Target, plastocyanin from Sulfitobacter (possibly a single domain of the protein): MLSKFFLRAATTAAALTCIAGSASAETYRIIMLDYTFFPEISFVQPGDVVIFDNASGQSRDIKADDESWEVRDIGAGTEKSLTIVEGMPNKFISVVPSAGDPAADENGNIQVVGTLNFSVQN

Starting binder, a 121-residue nanobody: QVQLQESGGGLVQPGGSLRLSCAASGRLPSIYSMSWFRQAPGKEREFVATASWITGSTFYADSVQGRFTVSRDNAKNTVYLQMNSLKPEDTAVYYCAINSLGSSGRGPLYWGQGTQVTVSS

Structure prediction before any mutation:
């Protein structure tokens, strides 16, 4: 069982290591719909893997809102993963061409926004 | 305001079939996708199927691929979910959802009330 059992008092001793059962990476799936992500907020920690599952009609790119990382060329009906690392920003976006849509920006694009939340889960 | 009404749920034997419908009404956005989700007792809501507005292509969760078929009738603003070869693990409340456009930064799904599907051996 390699689930998100934790841990440990992280403040101990400087050297104190907070150890919760076993250290394990979790895998989370984010469904990319045409105009949203499901879930919109994913609770993650460094070492986790996020799978972007493209259930939209077009090839998609995902990037951090500060552009520090990206996952490109996620084909329609396919998936790609991202390993979560320390220091990643909270928001990521996918820019979707939607020419003629009233909500589109001046370039004919819509931004679809998702969130990585690094807070300790309840 | 958008209203979604699911129908077609019920009790069915393993291996059986059901067809769900979801009619959208009210102030509909000009561009919207319709999707199906489900939530079993004690579990998180999970994606089931969607019909992409952009291409009309359909996409399915792995657990239902090959057994469920989503379709939509744009003239009636209605999406359907044909569920075949039903299993006890398909027991859940099934929700219809619409992607919202124009709600910058909130990209929320609007949800129906749900319809119960029970697969009982």
């Amino acid at each position: 069982m390699l689930s998100k059992f934790f841990l440990r008092a992280a403040t101990t001793a400087a050297a104190l290591t907070c150890i919760a059962g076993s250290a394990s990476a979790e895998t989370y799936r984010i469904i990319m719909l045409d105009y949203t992500f499901f879930p919109e907020i994913s609770f993650v920690q460094p070492g986790d893997v996020v799978i972007f599952d493209n259930a939209s009609g077009q090839s998609r790119d995902i990037k951090a809102d500060d552009e520090s990382w990206e996952v490109r060329d996620i084909g329609a009906g396919t998936e790609k993963s991202l390993t979560i690392v320390e220091g990643m920003p909270n928001k990521f976006i996918s820019v979707v061409p939607s020419a003629g849509d009233p909500a589109a920006d001046e370039n004919g694009n819509i931004q679809v926004v998702g969130t990585l939340n690094f807070s300790v889960q309840n | 305001q958008v209203q979604l009404q699911e129908s077609g749920g019920g009790l069915v034997q393993p291996g059986g079939s059901l067809r769900l419908s979801c009619a959208a009404s009210g102030r509909l956005p000009s561009i919207y996708s319709m999707s199906w989700f489900r939530q079993a007792p004690g579990k998180e809501r999970e994606f089931v199927a969607t019909a992409s507005w952009i291409t009309g292509s359909t996409f399915y969760a792995d657990s239902v691929q090959g057994r469920f078929t989503v379709s939509r009738d744009n003239a009636k603003n209605t999406v359907y979910l044909q569920m075949n070869s039903l299993k006890p693990e398909d027991t859940a409340v099934y929700y219809c959802a619409i992607n919202s456009l124009g709600s910058s930064g909130r990209g929320p799904l609007y949800w129906g009330q749900g319809t119960q599907v029970t697969v009982s051996s």

The nanobody starts on a patch built around the target's L33, D34, Y35, T36 and F38 and its A55 to Q58 loop. All three CDRs take part, along with framework aromatics. Numbering is sequential along each chain and follows no antibody scheme. Every structure and binding outcome here is a computed prediction, with no laboratory measurement behind it.

## Mutant 1: position 109

The mutation is L to Y at position 109 in CDR3, where leucine rests against target L33 and T36. Predicted verdict: a loss, so the starting design remains the current lead. Tyrosine finds no stable contact, and binder N99 loses its packing on target Y35. The ring probably fits this spot poorly.

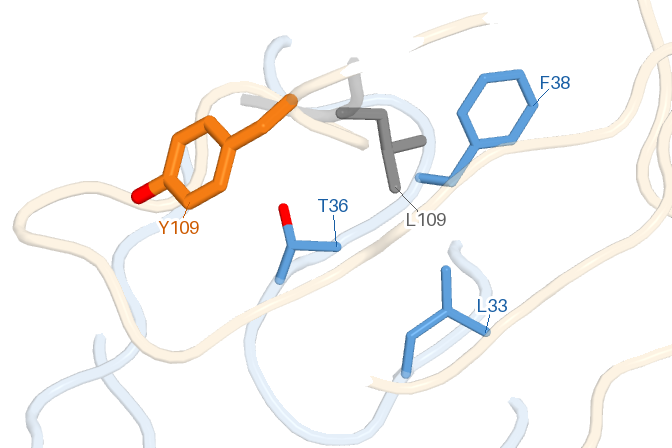
L to Y at position 109 beside target L33, T36 and F38, with the old side chain gray, the new one orange and the target blue. Here and below, any dashes link polar atoms that lie close in one sampled model; the text follows the consensus of the predictions, so the two can differ.

## Mutant 2: positions 59 and 101

This mutant pairs F to H at position 59 in CDR2 with L to V at position 101 in CDR3. F59 lies across target A55, S56, G57, A76 and G77, while L101 touches target Y35. With both made, predicted affinity climbs, and this becomes the current lead.

H59 hydrogen-bonds to target D53 and stays against A55 and G77. V101 keeps target Y35 and adds A103 and I110. A polar ring beside an aspartate and a compact hydrophobe among nonpolar neighbours both make sense, but their contributions cannot be separated.

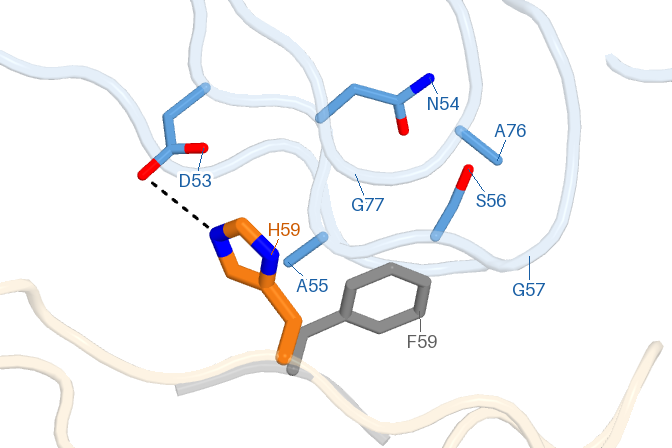
F to H at position 59, with target D53, A55, S56, G57 and G77.

## Mutant 3: position 52

Next is S to Y at position 52 in CDR2. The serine hydrogen-bonds to target D34 and the backbone of G57. According to the prediction, this mutant binds far worse than the current lead. It cannot be placed on the target with confidence, which suggests that serine's niche has no room for a ring.

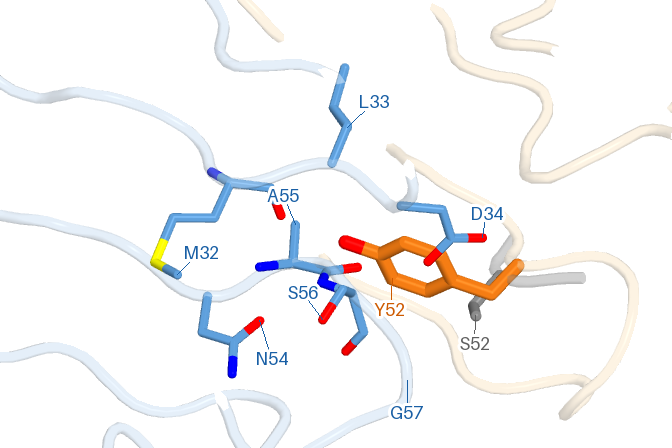
S to Y at position 52, overlaid on the earlier design's pose, near target D34 and A55 to G57.

## Mutant 4: position 105

G to A at position 105 alters a CDR3 residue that only grazes target Q111. Predicted verdict: neutral, and the glycine stays. Alanine makes no lasting contact, so its methyl group probably lies outside the interface.

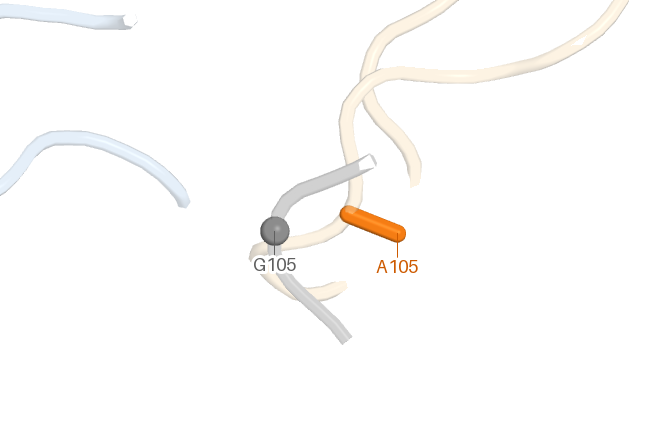
G to A at position 105, with no target residue near enough to draw.

## Mutant 5: position 33

S to Y at position 33 replaces a CDR1 serine that sits against target D34 and hydrogen-bonds to it. Here predicted affinity falls sharply. Tyrosine reaches target L33 and Y35, but the bond to D34 is gone. Binder T50, H59 and N99 each lose a contact too, so the bulk seems to disturb the surrounding fit.

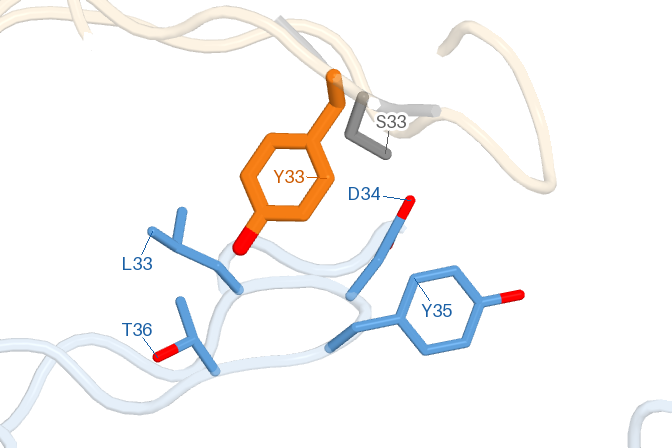
S to Y at position 33, with target L33, D34, Y35 and T36.

## Mutant 6: position 107

G to R at position 107 changes a CDR3 glycine that brushes target Y35 and T36. The mutant is predicted to bind about as well as the current lead and is not kept. Arginine lies against target Y35 and I110, and binder F47 and I54 gain contacts. However, binder H59 loses packing on target D53, and N99 and V101 lose contacts with Y35. The changes plausibly cancel.

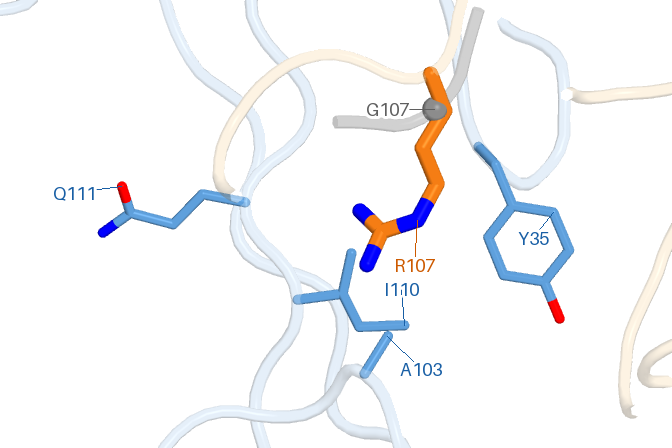
G to R at position 107, with target Y35, A103, I110 and Q111.

## Mutant 7: positions 31 and 109

I to M at position 31 in CDR1 comes with L to S at position 109. Binder I31 touches target Y35, and L109 covers target L33 and T36. Predicted verdict: a loss. M31 shifts to target D101, while S109 holds no steady contact. Losing leucine's packing is a likely cause, as in mutant 1, though methionine may share the cost.

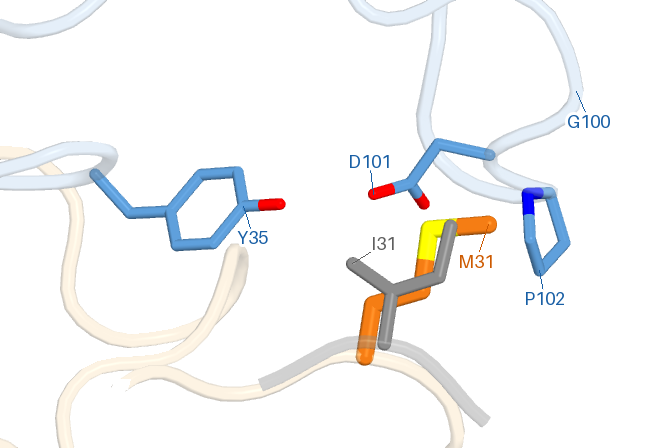
I to M at position 31, with target Y35, G100, D101 and P102.

## Mutant 8: positions 31 and 52

This mutant combines I to V at position 31 with S to E at position 52. The isoleucine contacts target Y35, and the serine bonds to target D34 and the G57 backbone. With these made, predicted affinity drops steeply.

V31 still touches Y35, but E52 puts a negative charge beside target D34. Binder W53 loses its backbone bond to D34, and I54 and T55 lose contact with target Q58 and G57, respectively. Repulsion is the likelier culprit, although neither mutation is tested alone.

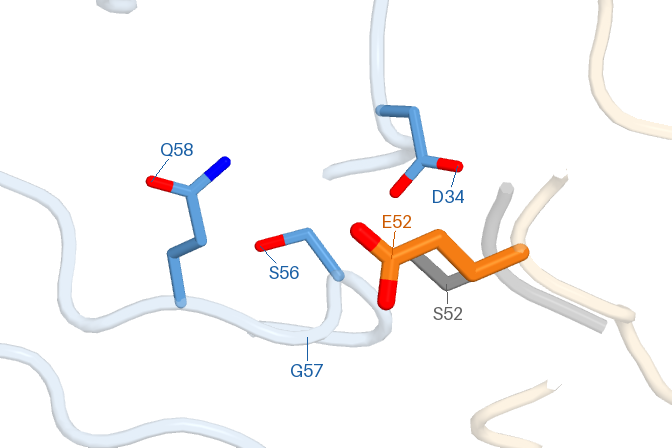
S to E at position 52, with target D34, S56, G57 and Q58.

## Mutant 9: position 31

I to R at position 31 replaces the same isoleucine against target Y35. According to the prediction, this mutant binds better, and it becomes the current lead. R31 forms a salt bridge with target D101, and binder S52 gains a bond to the backbone of target S56. Methionine also reached D101, but arginine brings a complementary charge, which probably explains the gain.

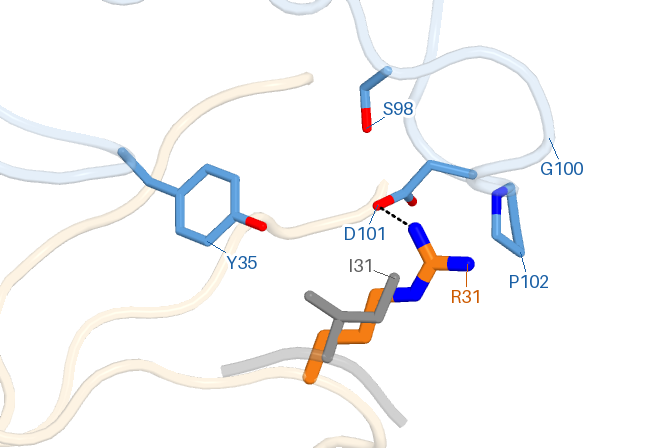
I to R at position 31, with target Y35, S98, G100, D101 and P102.

## Mutant 10: position 109

L to V at position 109 shortens a side chain that now touches target L33, T36 and F38. Predicted verdict: a loss. Valine makes no stable contact, and binder N99 loses its bond to the backbone of target T36. Since tyrosine also fares worse, leucine's particular length and shape appear to matter more than hydrophobicity alone.

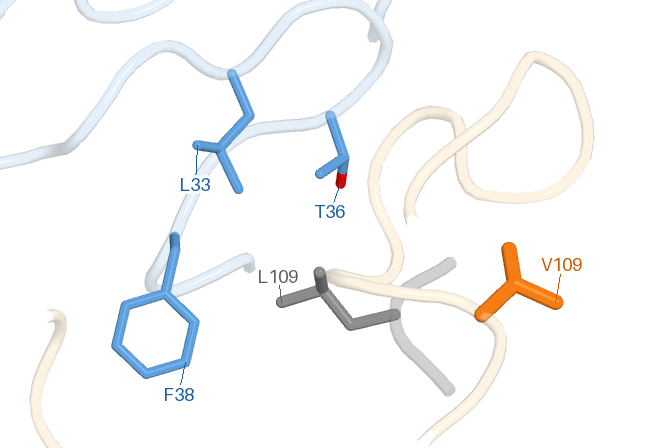
L to V at position 109, with target L33, T36 and F38.

## Mutant 11: position 52

S to R at position 52 replaces the serine now bonded to target D34 and the S56 backbone. Predicted affinity slips. Arginine bonds to the backbone of target A55 and S56 and lies against D34 without forming a salt bridge. Binder T50, W53 and N99 each lose a contact. With tyrosine and glutamate also unfavourable, the position seems too tight for large side chains of any charge.

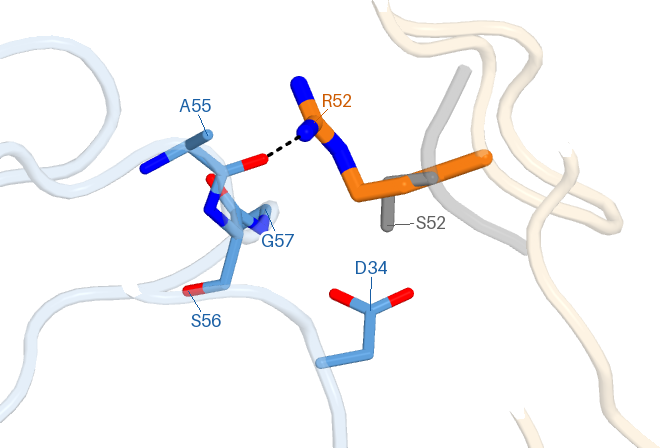
S to R at position 52, with target D34, A55, S56 and G57.

## Mutant 12: position 107

G to I at position 107 revisits the glycine that skims target Y35 and T36. The mutant is predicted to bind far worse than the current lead. Isoleucine meets target Y35 and binder V101 picks up target D101, while binder N99 loses its bond to the T36 backbone. These contacts do not explain so large a drop. Perhaps the loop accepts flexible arginine but is strained by a beta-branched residue.

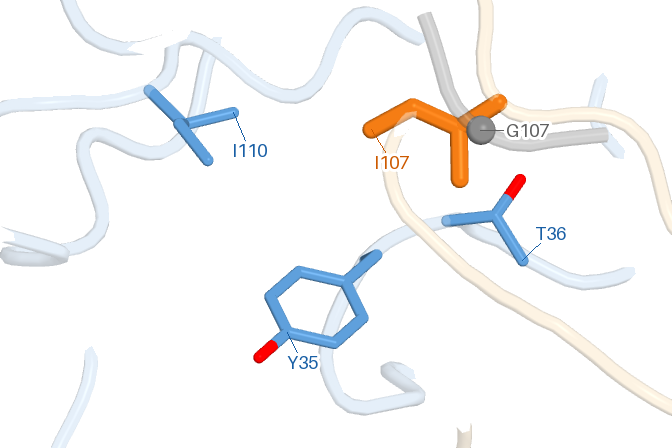
G to I at position 107, with target Y35, T36 and I110.

## Mutant 13: position 99

N to D at position 99 changes a CDR3 residue that lies against target Y35 and T36 and bonds to the backbone of both. Predicted verdict: neutral, so asparagine stays. Aspartate keeps the packing and the Y35 bond, loses the T36 bond and adds contact with target L33. Its similar shape probably preserves most of the fit.

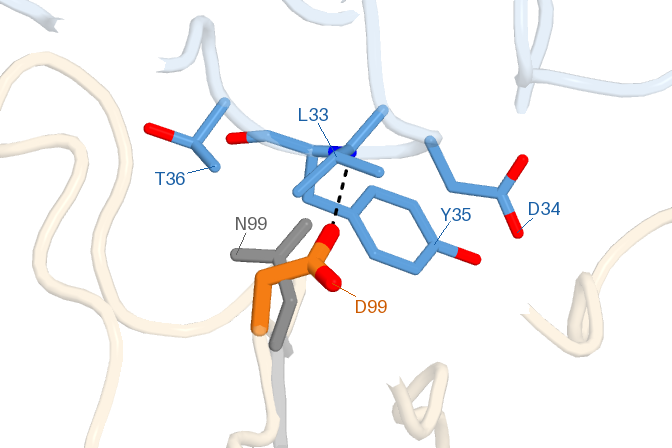
N to D at position 99, with target L33, D34, Y35 and T36.

## Mutant 14: position 101

V to I at position 101 enlarges the residue nestled against target Y35, A103 and I110. Predicted affinity is preserved, and valine is retained. Isoleucine keeps those partners and adds target D101, while binder R31 gains a bond to the backbone of target A99. There seems to be room for the extra carbon but little reward.

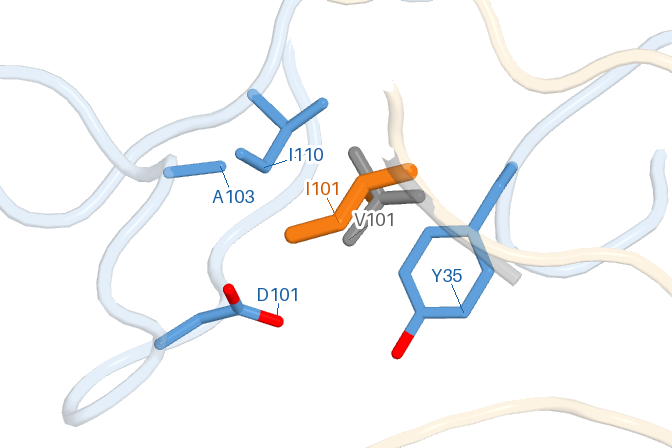
V to I at position 101, with target Y35, D101, A103 and I110.

## Mutant 15: position 100

S to M at position 100 alters a CDR3 serine in marginal contact with target Y35. According to the prediction, this mutant binds better, and it becomes the current lead. Methionine also only grazes Y35. Binder I54 gains contact with target G57, while S52 loses its bond to the S56 backbone and W53 its backbone bond to D34. The contacts do not account for the gain, which may come from a change in loop shape.

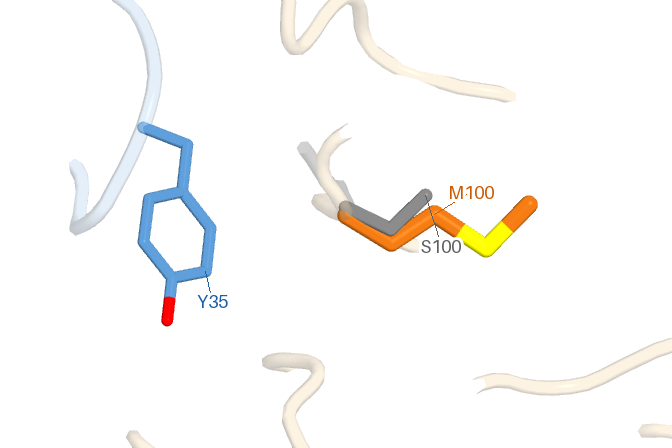
S to M at position 100, beside target Y35.

## Mutant 16: positions 50 and 52

T to Y at position 50 is paired with S to P at position 52, both in CDR2. T50 rests on target L33 and A55, and S52 bonds to target D34. Predicted verdict: a loss.

Y50 takes over a bond to D34, bonds to the target's G57 backbone and lies against A55 and S56, while P52 has no steady contact. Binder F47 gains target A55, but W53 loses a bond to Y35 and I54 loses G57. The new ring apparently fails to make up for the serine, though either mutation could be responsible.

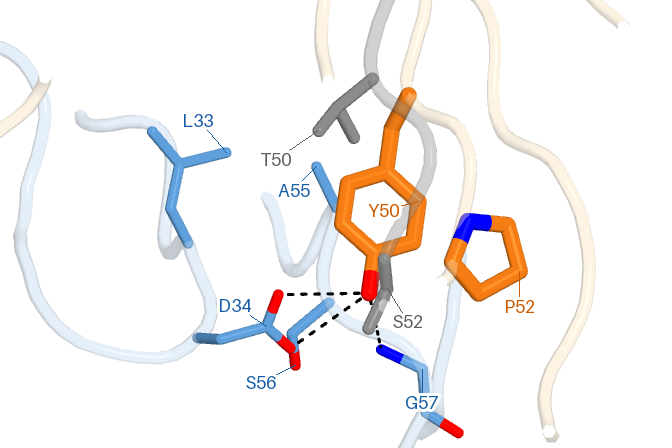
T to Y at position 50 and S to P at position 52, with target L33, D34 and A55 to G57.

## The final design

The best design is mutant 15, which carries R31, H59, M100 and V101. It is predicted to bind far better than the start, with a confidently modelled interface.

Final sequence: QVQLQESGGGLVQPGGSLRLSCAASGRLPSRYSMSWFRQAPGKEREFVATASWITGSTHYADSVQGRFTVSRDNAKNTVYLQMNSLKPEDTAVYYCAINMVGSSGRGPLYWGQGTQVTVSS

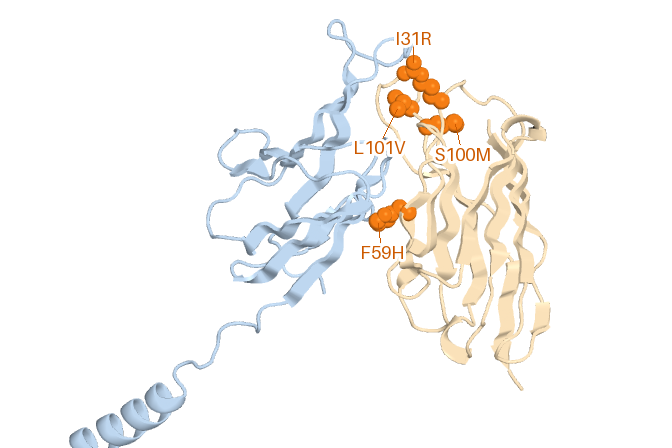
The whole final complex, with the target pale blue, the binder pale orange and the side chains that differ from the start as orange spheres.

## What this target wants

The predictions favor small polar residues facing target D34: serine at binder positions 33 and 52. They favor leucine at 109 against target L33 and T36, asparagine or aspartate at 99 along Y35 and T36, and valine or isoleucine at 101 against Y35, A103 and I110. Binder F37 and W111 on target F38, and F47 on target I31, supply aromatic packing that no mutant tests.

Toward the edges, the predictions favor histidine at 59 near target D53, though only as tested alongside V101. They also favor arginine at 31, whose salt bridge to target D101 appears on its introduction but is not among the final design's contacts, and methionine at 100, for unclear reasons.

They argue against a bulky ring at 33, large side chains at 52 (especially an aromatic one, or an acid beside target D34), isoleucine at 107, and either shrinking or enlarging L109. Extra contacts alone are a poor guide, since several mutants add them while their neighbours lose hold of the target.